Designing a minibinder for a DNA alkylation repair enzyme

The target is a DNA alkylation repair enzyme from the Parcubacteria group, or possibly one domain of it.

Target sequence: MDLAEIRKVLKKEANEKVKASFAKSILSAKKIYGVKVLALNNIAGKMKETNFNLVEKLWESKRFEEQLLAVKILGNFANKDPEQAIKLVEKFSKDISDWVVCDTLATQGIRKIAKTKQKEIFALSKKYISSKNLWQRRFAAVLLIELNRSGFDKKEIKKLAEKIKDDKEPYIKKAIIWLDKELKKY

Starting binder sequence: SDEPFSAEEVDAVDTFVARVLPDEAVEEFRRAARAGRATADYVRRFLDRLFGVGAFDFDPDNVEDVFRDL

Computed backbone of the complex, before any changes:
Amino acid sequence: MDLAEIRKVLKKEANEKVKASFAKSILSAKKIYGVKVLALNNIAGKMKETNFNLVEKLWESKRFEEQLLAVKILGNFANKDPEQAIKLVEKFSKDISDWVVCDTLATQGIRKIAKTKQKEIFALSKKYISSKNLWQRRFAAVLLIELNRSGFDKKEIKKLAEKIKDDKEPYIKKAIIWLDKELKKY
Amino acid sequence: SDEPFSAEEVDAVDTFVARVLPDEAVEEFRRAARAGRATADYVRRFLDRLFGVGAFDFDPDNVEDVFRDL
Repeated sequence: MDLAEIRKVLKKEANEKVKASFAKSILSAKKIYGVKVLALNNIAGKMKETNFNLVEKLWESKRFEEQLLAVKILGNFANKDPEQAIKLVEKFSKDISDWVVCDTLATQGIRKIAKTKQKEIFALSKKYISSKNLWQRRFAAVLLIELNRSGFDKKEIKKLAEKIKDDKEPYIKKAIIWLDKELKKY
Repeated sequence: SDEPFSAEEVDAVDTFVARVLPDEAVEEFRRAARAGRATADYVRRFLDRLFGVGAFDFDPDNVEDVFRDL
């Protein structure tokens, strides 16, 4: 599917009630179509080949569902070019405006390369864990969750997470609670 | 089905809602789960109320996979 075909499906699946719900519950700074996440997953699942140019075009639209699709497609093919995938994940981290895109980028976006690129992903977390940008701090925290799932050293994860243990932002407090739960599951 | 979710399904939903919802909403879900009321229909209505109708629809046959990732 190309960009025009994807946008045709998004317009067809758009729902005014879902749009209103997303505007209220997600609080994204981006424009919203109102497409259910399950429908977005179906679109991403139909992509059969690597197309990082398409991923960048979807992201650059600055529309919530297109950015979420970009992250899902990127994650599905990240292992085909891990170096380019990491570059795109870092680029996208600078333009996050909601928890859905944030968490999806930090989990699904890097999952297929989390084990093979553990050092690079940990370096990315370390780079943004003290960012003045709330979403980059949460992104950095959620990267540690995916690293833990890949078998990365829990002592290093805990040491880095200490930097945000007293963070006052509710989204960061919730990310820390989530990380602590994941560390206990192994 | 109208059967209560398994312990694994409950944990998947709990982990998902706890990462974003206020403590009061998370505790509301946990009370329902402890009382055996956490069915697919209950969870759908709960998410619709808190996130808006249809925002986070899910396949009741794949609860663990759906709530691990959006």

Every structure and outcome here comes from a model's prediction, and nothing was measured in a lab.

Q: What happens when the starting binder changes from V to T at position 66, in its fourth helix?

A: The modelled interaction gets much stronger. V66 has no lasting contact with the target, and T66 only grazes the target's L38. Elsewhere, the binder's T15, R19 and V20 gain packing against the target's W178, D103 and Y171 respectively, while its D69 and L70 give up some contacts. Threonine is about the size of valine but carries a hydroxyl, so the benefit may come indirectly, from a polar group changing how the helix settles. This mutant becomes the parent, the design on which further mutations are made.

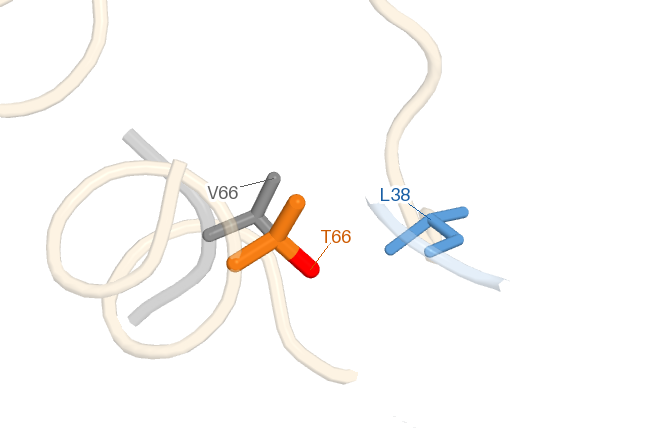
V to T at position 66 beside the target's L38, with the old side chain in gray, the new one in orange and target residues in blue. Throughout, dashed lines are the polar contacts of just the one model drawn; the text follows the consensus of the predictions, so the two can differ.

Q: What does L to F at position 70, the binder's last residue, do?

A: By the model, this mutant is far less likely to bind. L70 rests against the target's V37. F70 keeps that contact, reaches the target's W99, and forms backbone hydrogen bonds with its K72 and Q108. However, the binder's R68 stops packing against the target's R111, and its D69 loses a backbone hydrogen bond with the target's N41. The bigger ring may win its contacts by pulling its neighbours out of place. The parent keeps L70.

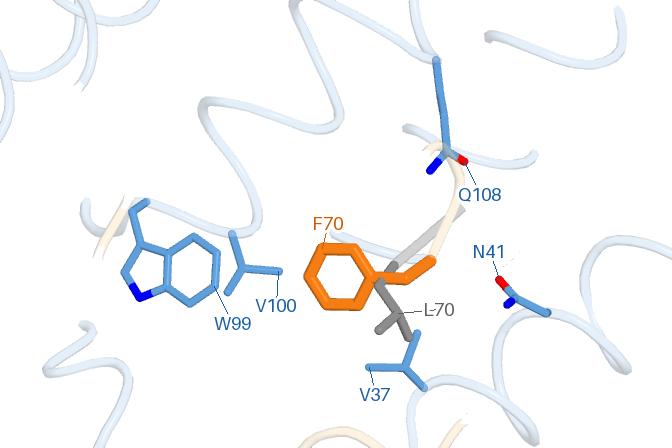
L to F at position 70, with the target's V37, N41, W99, V100 and Q108.

Q: How does Q serve in the binder's third helix, with L to Q at position 50?

A: The predicted interaction strengthens. Neither residue has a steady contact with the target, so the contacts do not explain the gain. A polar amide may simply suit this part of the binder better than a hydrophobic side chain. Q50 joins T66 in the new parent.

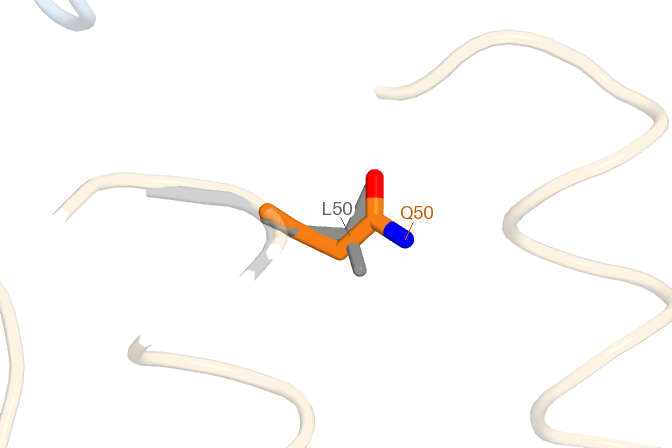
L to Q at position 50, with no target residue near enough to be drawn.

Q: What follows from G to V at position 54, in a binder loop?

A: The modelled interaction becomes much weaker. G54 lightly touches the target's V18 and K36, while V54 brushes only K36. The binder's F51 and G52 gain backbone hydrogen bonds with the target's S21, but its R19 loses packing against the target's W99 and D103, and its T15 against W178. Glycine allows backbone angles that branched valine resists, so a reshaped loop may be unsettling distant contacts. G54 stays.

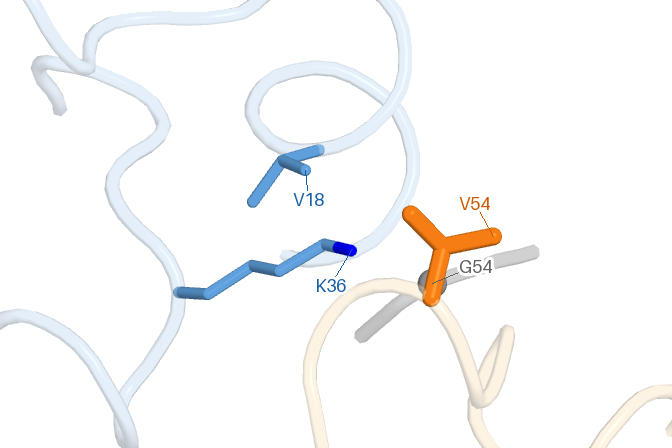
G to V at position 54, near the target's V18 and K36.

Q: And V to A at position 53, in the same loop?

A: Predicted binding is about the same. Both residues form a backbone hydrogen bond with the target's S21. That bond does not use the binder's side chain, which probably explains why trimming it matters so little. The parent retains V53.

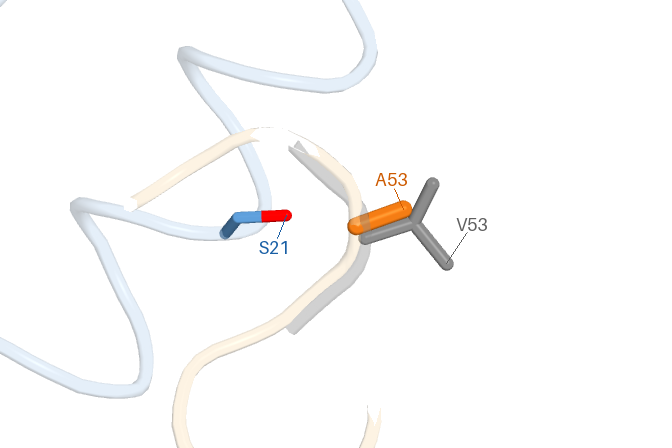
V to A at position 53, next to the target's S21.

Q: In the binder's first helix, what is the effect of A to I at position 18?

A: The model makes this mutant more likely to bind. A18 only just reaches the target's K174. I18 forms a backbone hydrogen bond with K174 and packs against the target's W178 and K181. A tryptophan ring and the carbon stem of a lysine both offer nonpolar surface, and the larger side chain appears to cover what alanine leaves open. The new parent carries I18, Q50 and T66.

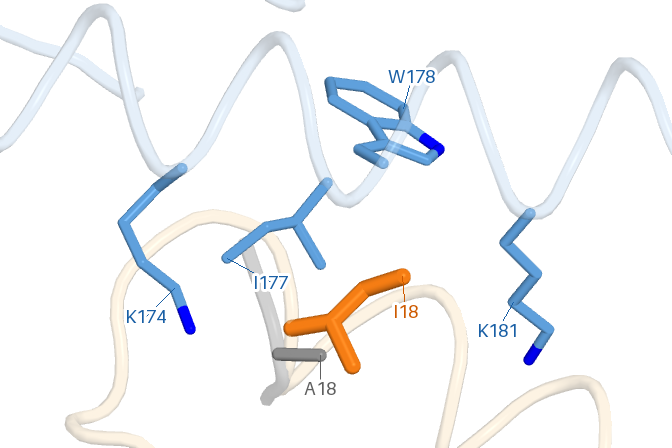
A to I at position 18, with the target's K174, I177, W178 and K181.

Q: What about D to E at position 14, a turn earlier in that helix?

A: The interaction weakens in the model. Both acids form a salt bridge with the target's K181, but in the mutant the binder's T15 packs against that lysine and no longer hydrogen bonds to it. The binder's R19 also loses packing with the target's W99, and its V20 with Y171. Glutamate's extra carbon may hold K181 in a position that suits the neighbours less well. D14 is kept.

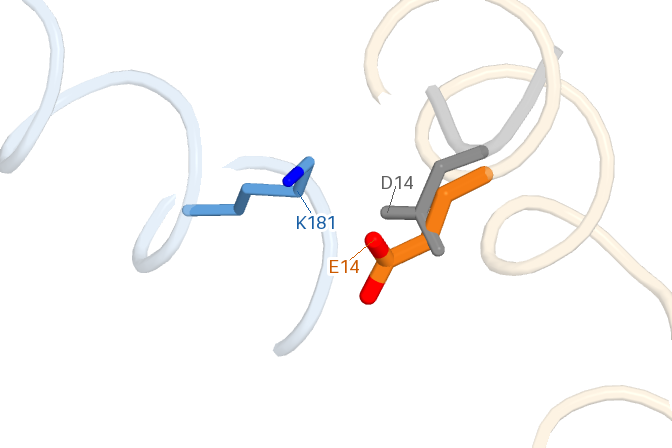
D to E at position 14, facing the target's K181.

Q: How does the binder respond to D to Q at position 11, also in the first helix?

A: It becomes less likely to bind, by the model. D11 forms salt bridges with the target's K181 and K185. Neutral Q11 hydrogen bonds to K181, but cannot pair by charge and loses K185. Farther away, the salt bridge between the binder's D57 and the target's K36 also disappears. The likely lesson is that this lysine-rich patch prefers a negative charge to a merely polar group. The parent holds on to D11.

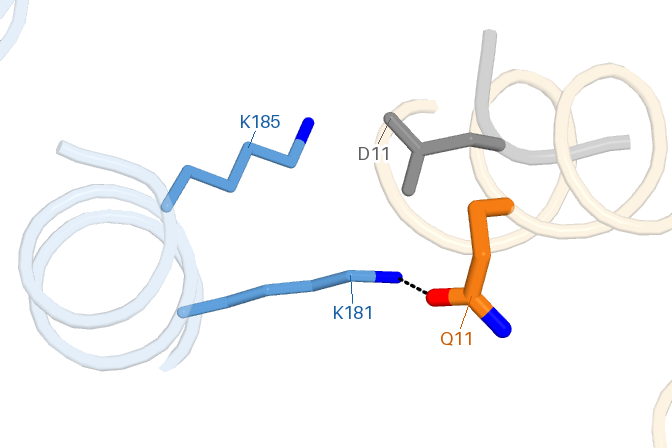
D to Q at position 11, with the target's K181 and K185.

Q: What comes of R to W at position 19, at the end of the first helix?

A: The modelled interaction is far weaker. R19 packs against the target's W99, D103 and W178, forms a salt bridge with D103, and makes a backbone hydrogen bond with the target's R138, despite lying near its like charge. With W19, the model cannot place the binder reliably, so no new contacts can be described. Arginine probably suits this site because its long stem can lie along tryptophans while its charged tip meets the aspartate. R19 remains.

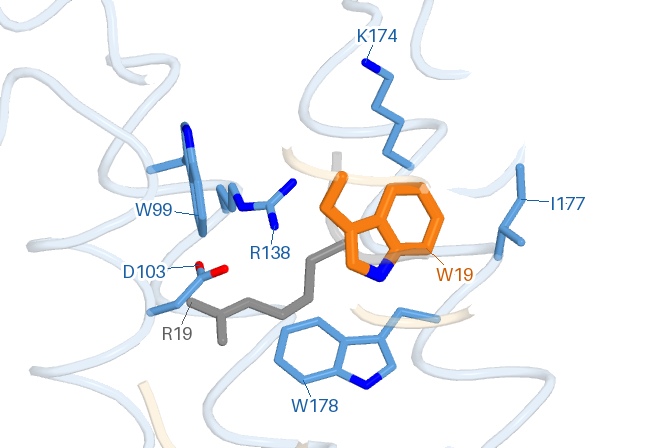
R to W at position 19, among target residues including W99, D103, R138 and W178.

Q: Back in the fourth helix, what does T to I at position 66 bring?

A: Predicted binding gets weaker. Both side chains merely skim the target's L38. The binder's R19, V20 and R68 lose packing against the target's W99, Y171 and R111 respectively, and its R68 moves near the like charge of the target's R149. Threonine has now fared better than both valine and isoleucine, which suggests a preference for a small polar side chain, though direct contacts do not show why. T66 stays in the parent.

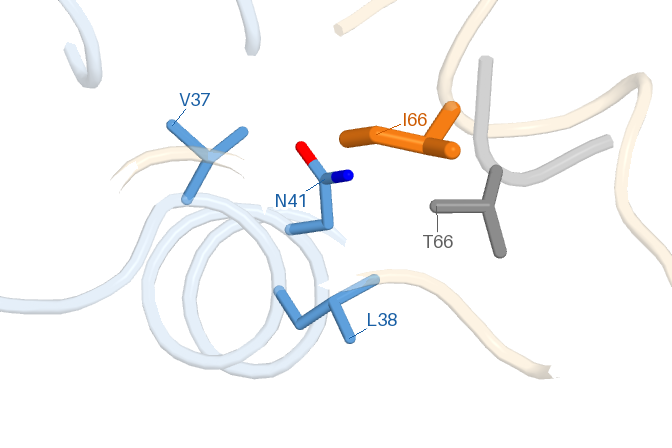
T to I at position 66, near the target's V37, L38 and N41.

Q: How does I to L at position 18 compare with the parent?

A: The modelled interaction is essentially unchanged. L18 keeps the backbone hydrogen bond with the target's K174 and the packing against its W178 and K181, and also touches its I177. Taken with the alanine result, this suggests that hydrophobic bulk matters here more than where the side chain branches. I18 is retained.

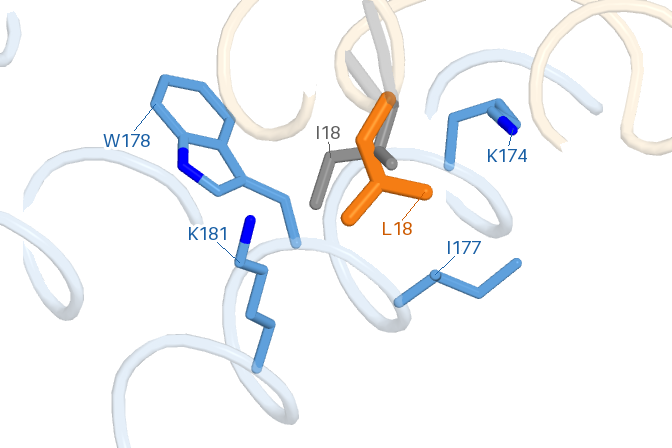
I to L at position 18, with the target's K174, I177, W178 and K181.

Q: What is the result of F to I at position 16, in the first helix?

A: The chance of binding falls sharply, by the model. F16 packs against the target's W99, whereas I16 makes no lasting target contact. The binder's R19 loses its packing with W99 too, as does its V20 with the target's Y171 and its F51 with S25. Isoleucine is hydrophobic, but probably lacks the reach and flat face needed to meet the tryptophan. The parent keeps F16.

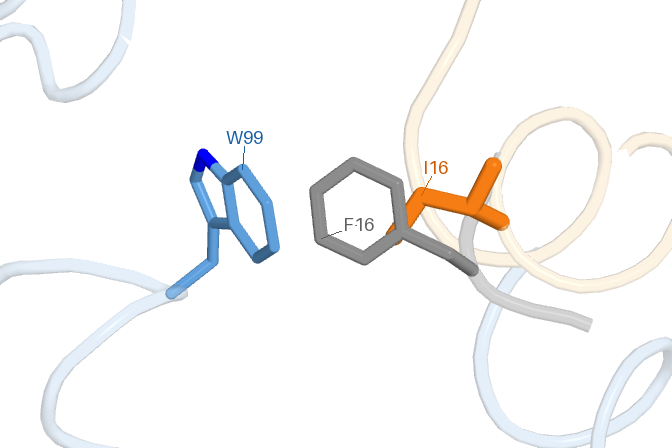
F to I at position 16, beside the target's W99.

Q: What happens with F to G at position 58, in the loop between the binder's third and fourth helices?

A: The model predicts a weaker interaction. F58 makes only glancing contact with the target's L38, and G58 has no steady contact. The binder's nearby F56 comes off the target's V37, and its R19 and V20 lose packing against the target's W99 and Y171. The ring may mainly brace the binder's own loop, which glycine would leave more flexible. F58 stays.

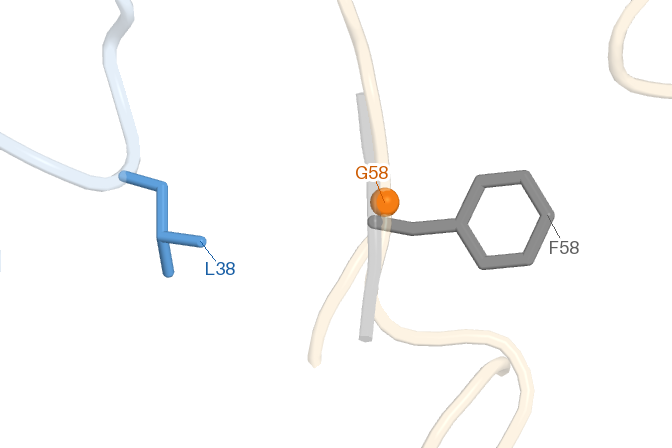
F to G at position 58, near the target's L38.

Q: How does the binder fare with R to F at position 19?

A: It is much less likely to bind, according to the model, which gives no trustworthy placement for this mutant. Phenylalanine is smaller than tryptophan, but likewise cannot replace the salt bridge from R19 to the target's D103. Since both rings fare badly, aromatic character seems a poor substitute for arginine's charge and flexible reach. R19 is kept.

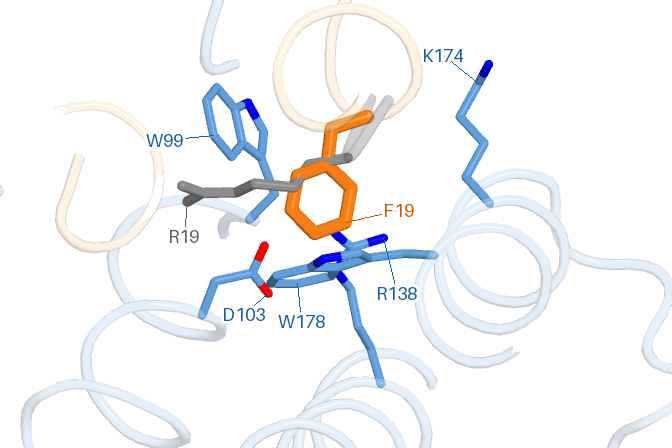
R to F at position 19, with the target's W99, D103, R138, K174 and W178.

Q: Near the binder's C terminus, what does R to H at position 68 do?

A: Modelled binding holds about steady. R68 packs against the target's R111, bringing like charges together. H68 keeps the packing, avoids that pairing and adds hydrogen bonds with R111. The chemistry looks more suitable, and the contacts do not explain why no clear gain follows. The parent continues with R68.

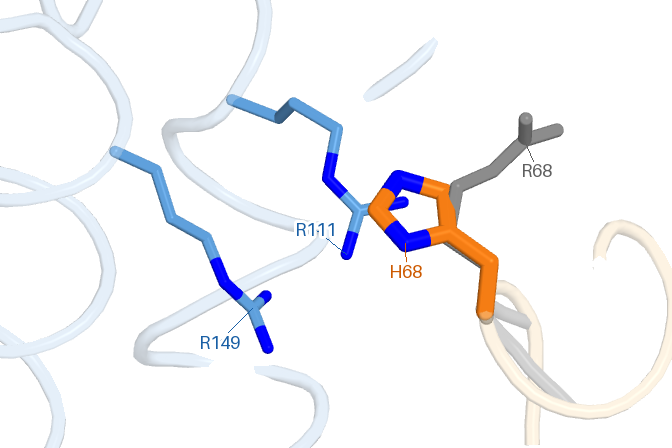
R to H at position 68, with the target's R111 and R149.

Q: What about L to F at position 21, in the loop after the binder's first helix?

A: The predicted interaction weakens greatly. Either residue meets the target only through a backbone hydrogen bond with K174. Despite some new packing elsewhere, the binder's R19 and V20 lose their packing against the target's W99 and Y171, and its V53 loses the backbone hydrogen bond with the target's S21. The ring may fit poorly within the binder and distort the loop. L21 stays.

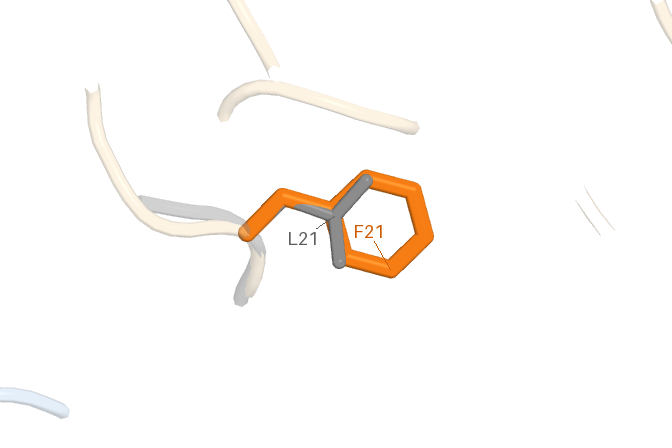
L to F at position 21, with no target residue close enough to be shown.

Q: Which design comes out best overall?

A: It is the parent combining A to I at position 18, L to Q at position 50 and V to T at position 66. By the model it is far more likely to bind than the starting design, and its interface is predicted with confidence.

Final binder sequence: SDEPFSAEEVDAVDTFVIRVLPDEAVEEFRRAARAGRATADYVRRFLDRQFGVGAFDFDPDNVEDTFRDL

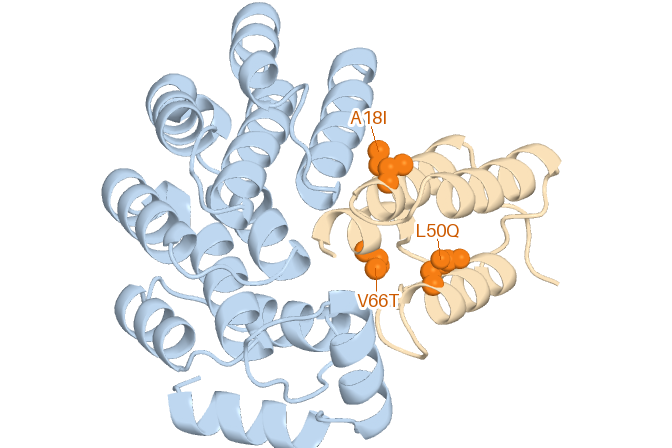
The whole final complex, with the target in pale blue, the binder in pale orange and the side chains that differ from the start as orange spheres.

Q: What does this target want from a binder?

A: The predictions favor a first helix with arginine at position 19, lying against the target's W99 and W178 and pairing with its D103. They also favor phenylalanine at binder position 16 against W99, and isoleucine or leucine at 18 against W178 and K181. Aspartates at binder positions 11 and 14 suit the target's patch of K181 and K185. The binder's F51 and F56 add packing around W99, and its D23, D57 and D69 pair with the target's K174, K36 and R111, though these positions are not tested by mutation.

Where direct side-chain contact is slight or absent, the model prefers polar Q50 and T66 in the binder, along with L21, G54 and F58, which probably maintain its shape. Binder positions 53 and 68 tolerate the substitutions tried. The changes to avoid are aromatic rings at 19, 21 or 70, a neutral residue at 11, a longer acid at 14, valine at 54, hydrophobic residues at 66, and removal of the ring at 16 or 58. Extra contacts at one position need not strengthen predicted binding, especially when neighbouring residues lose theirs.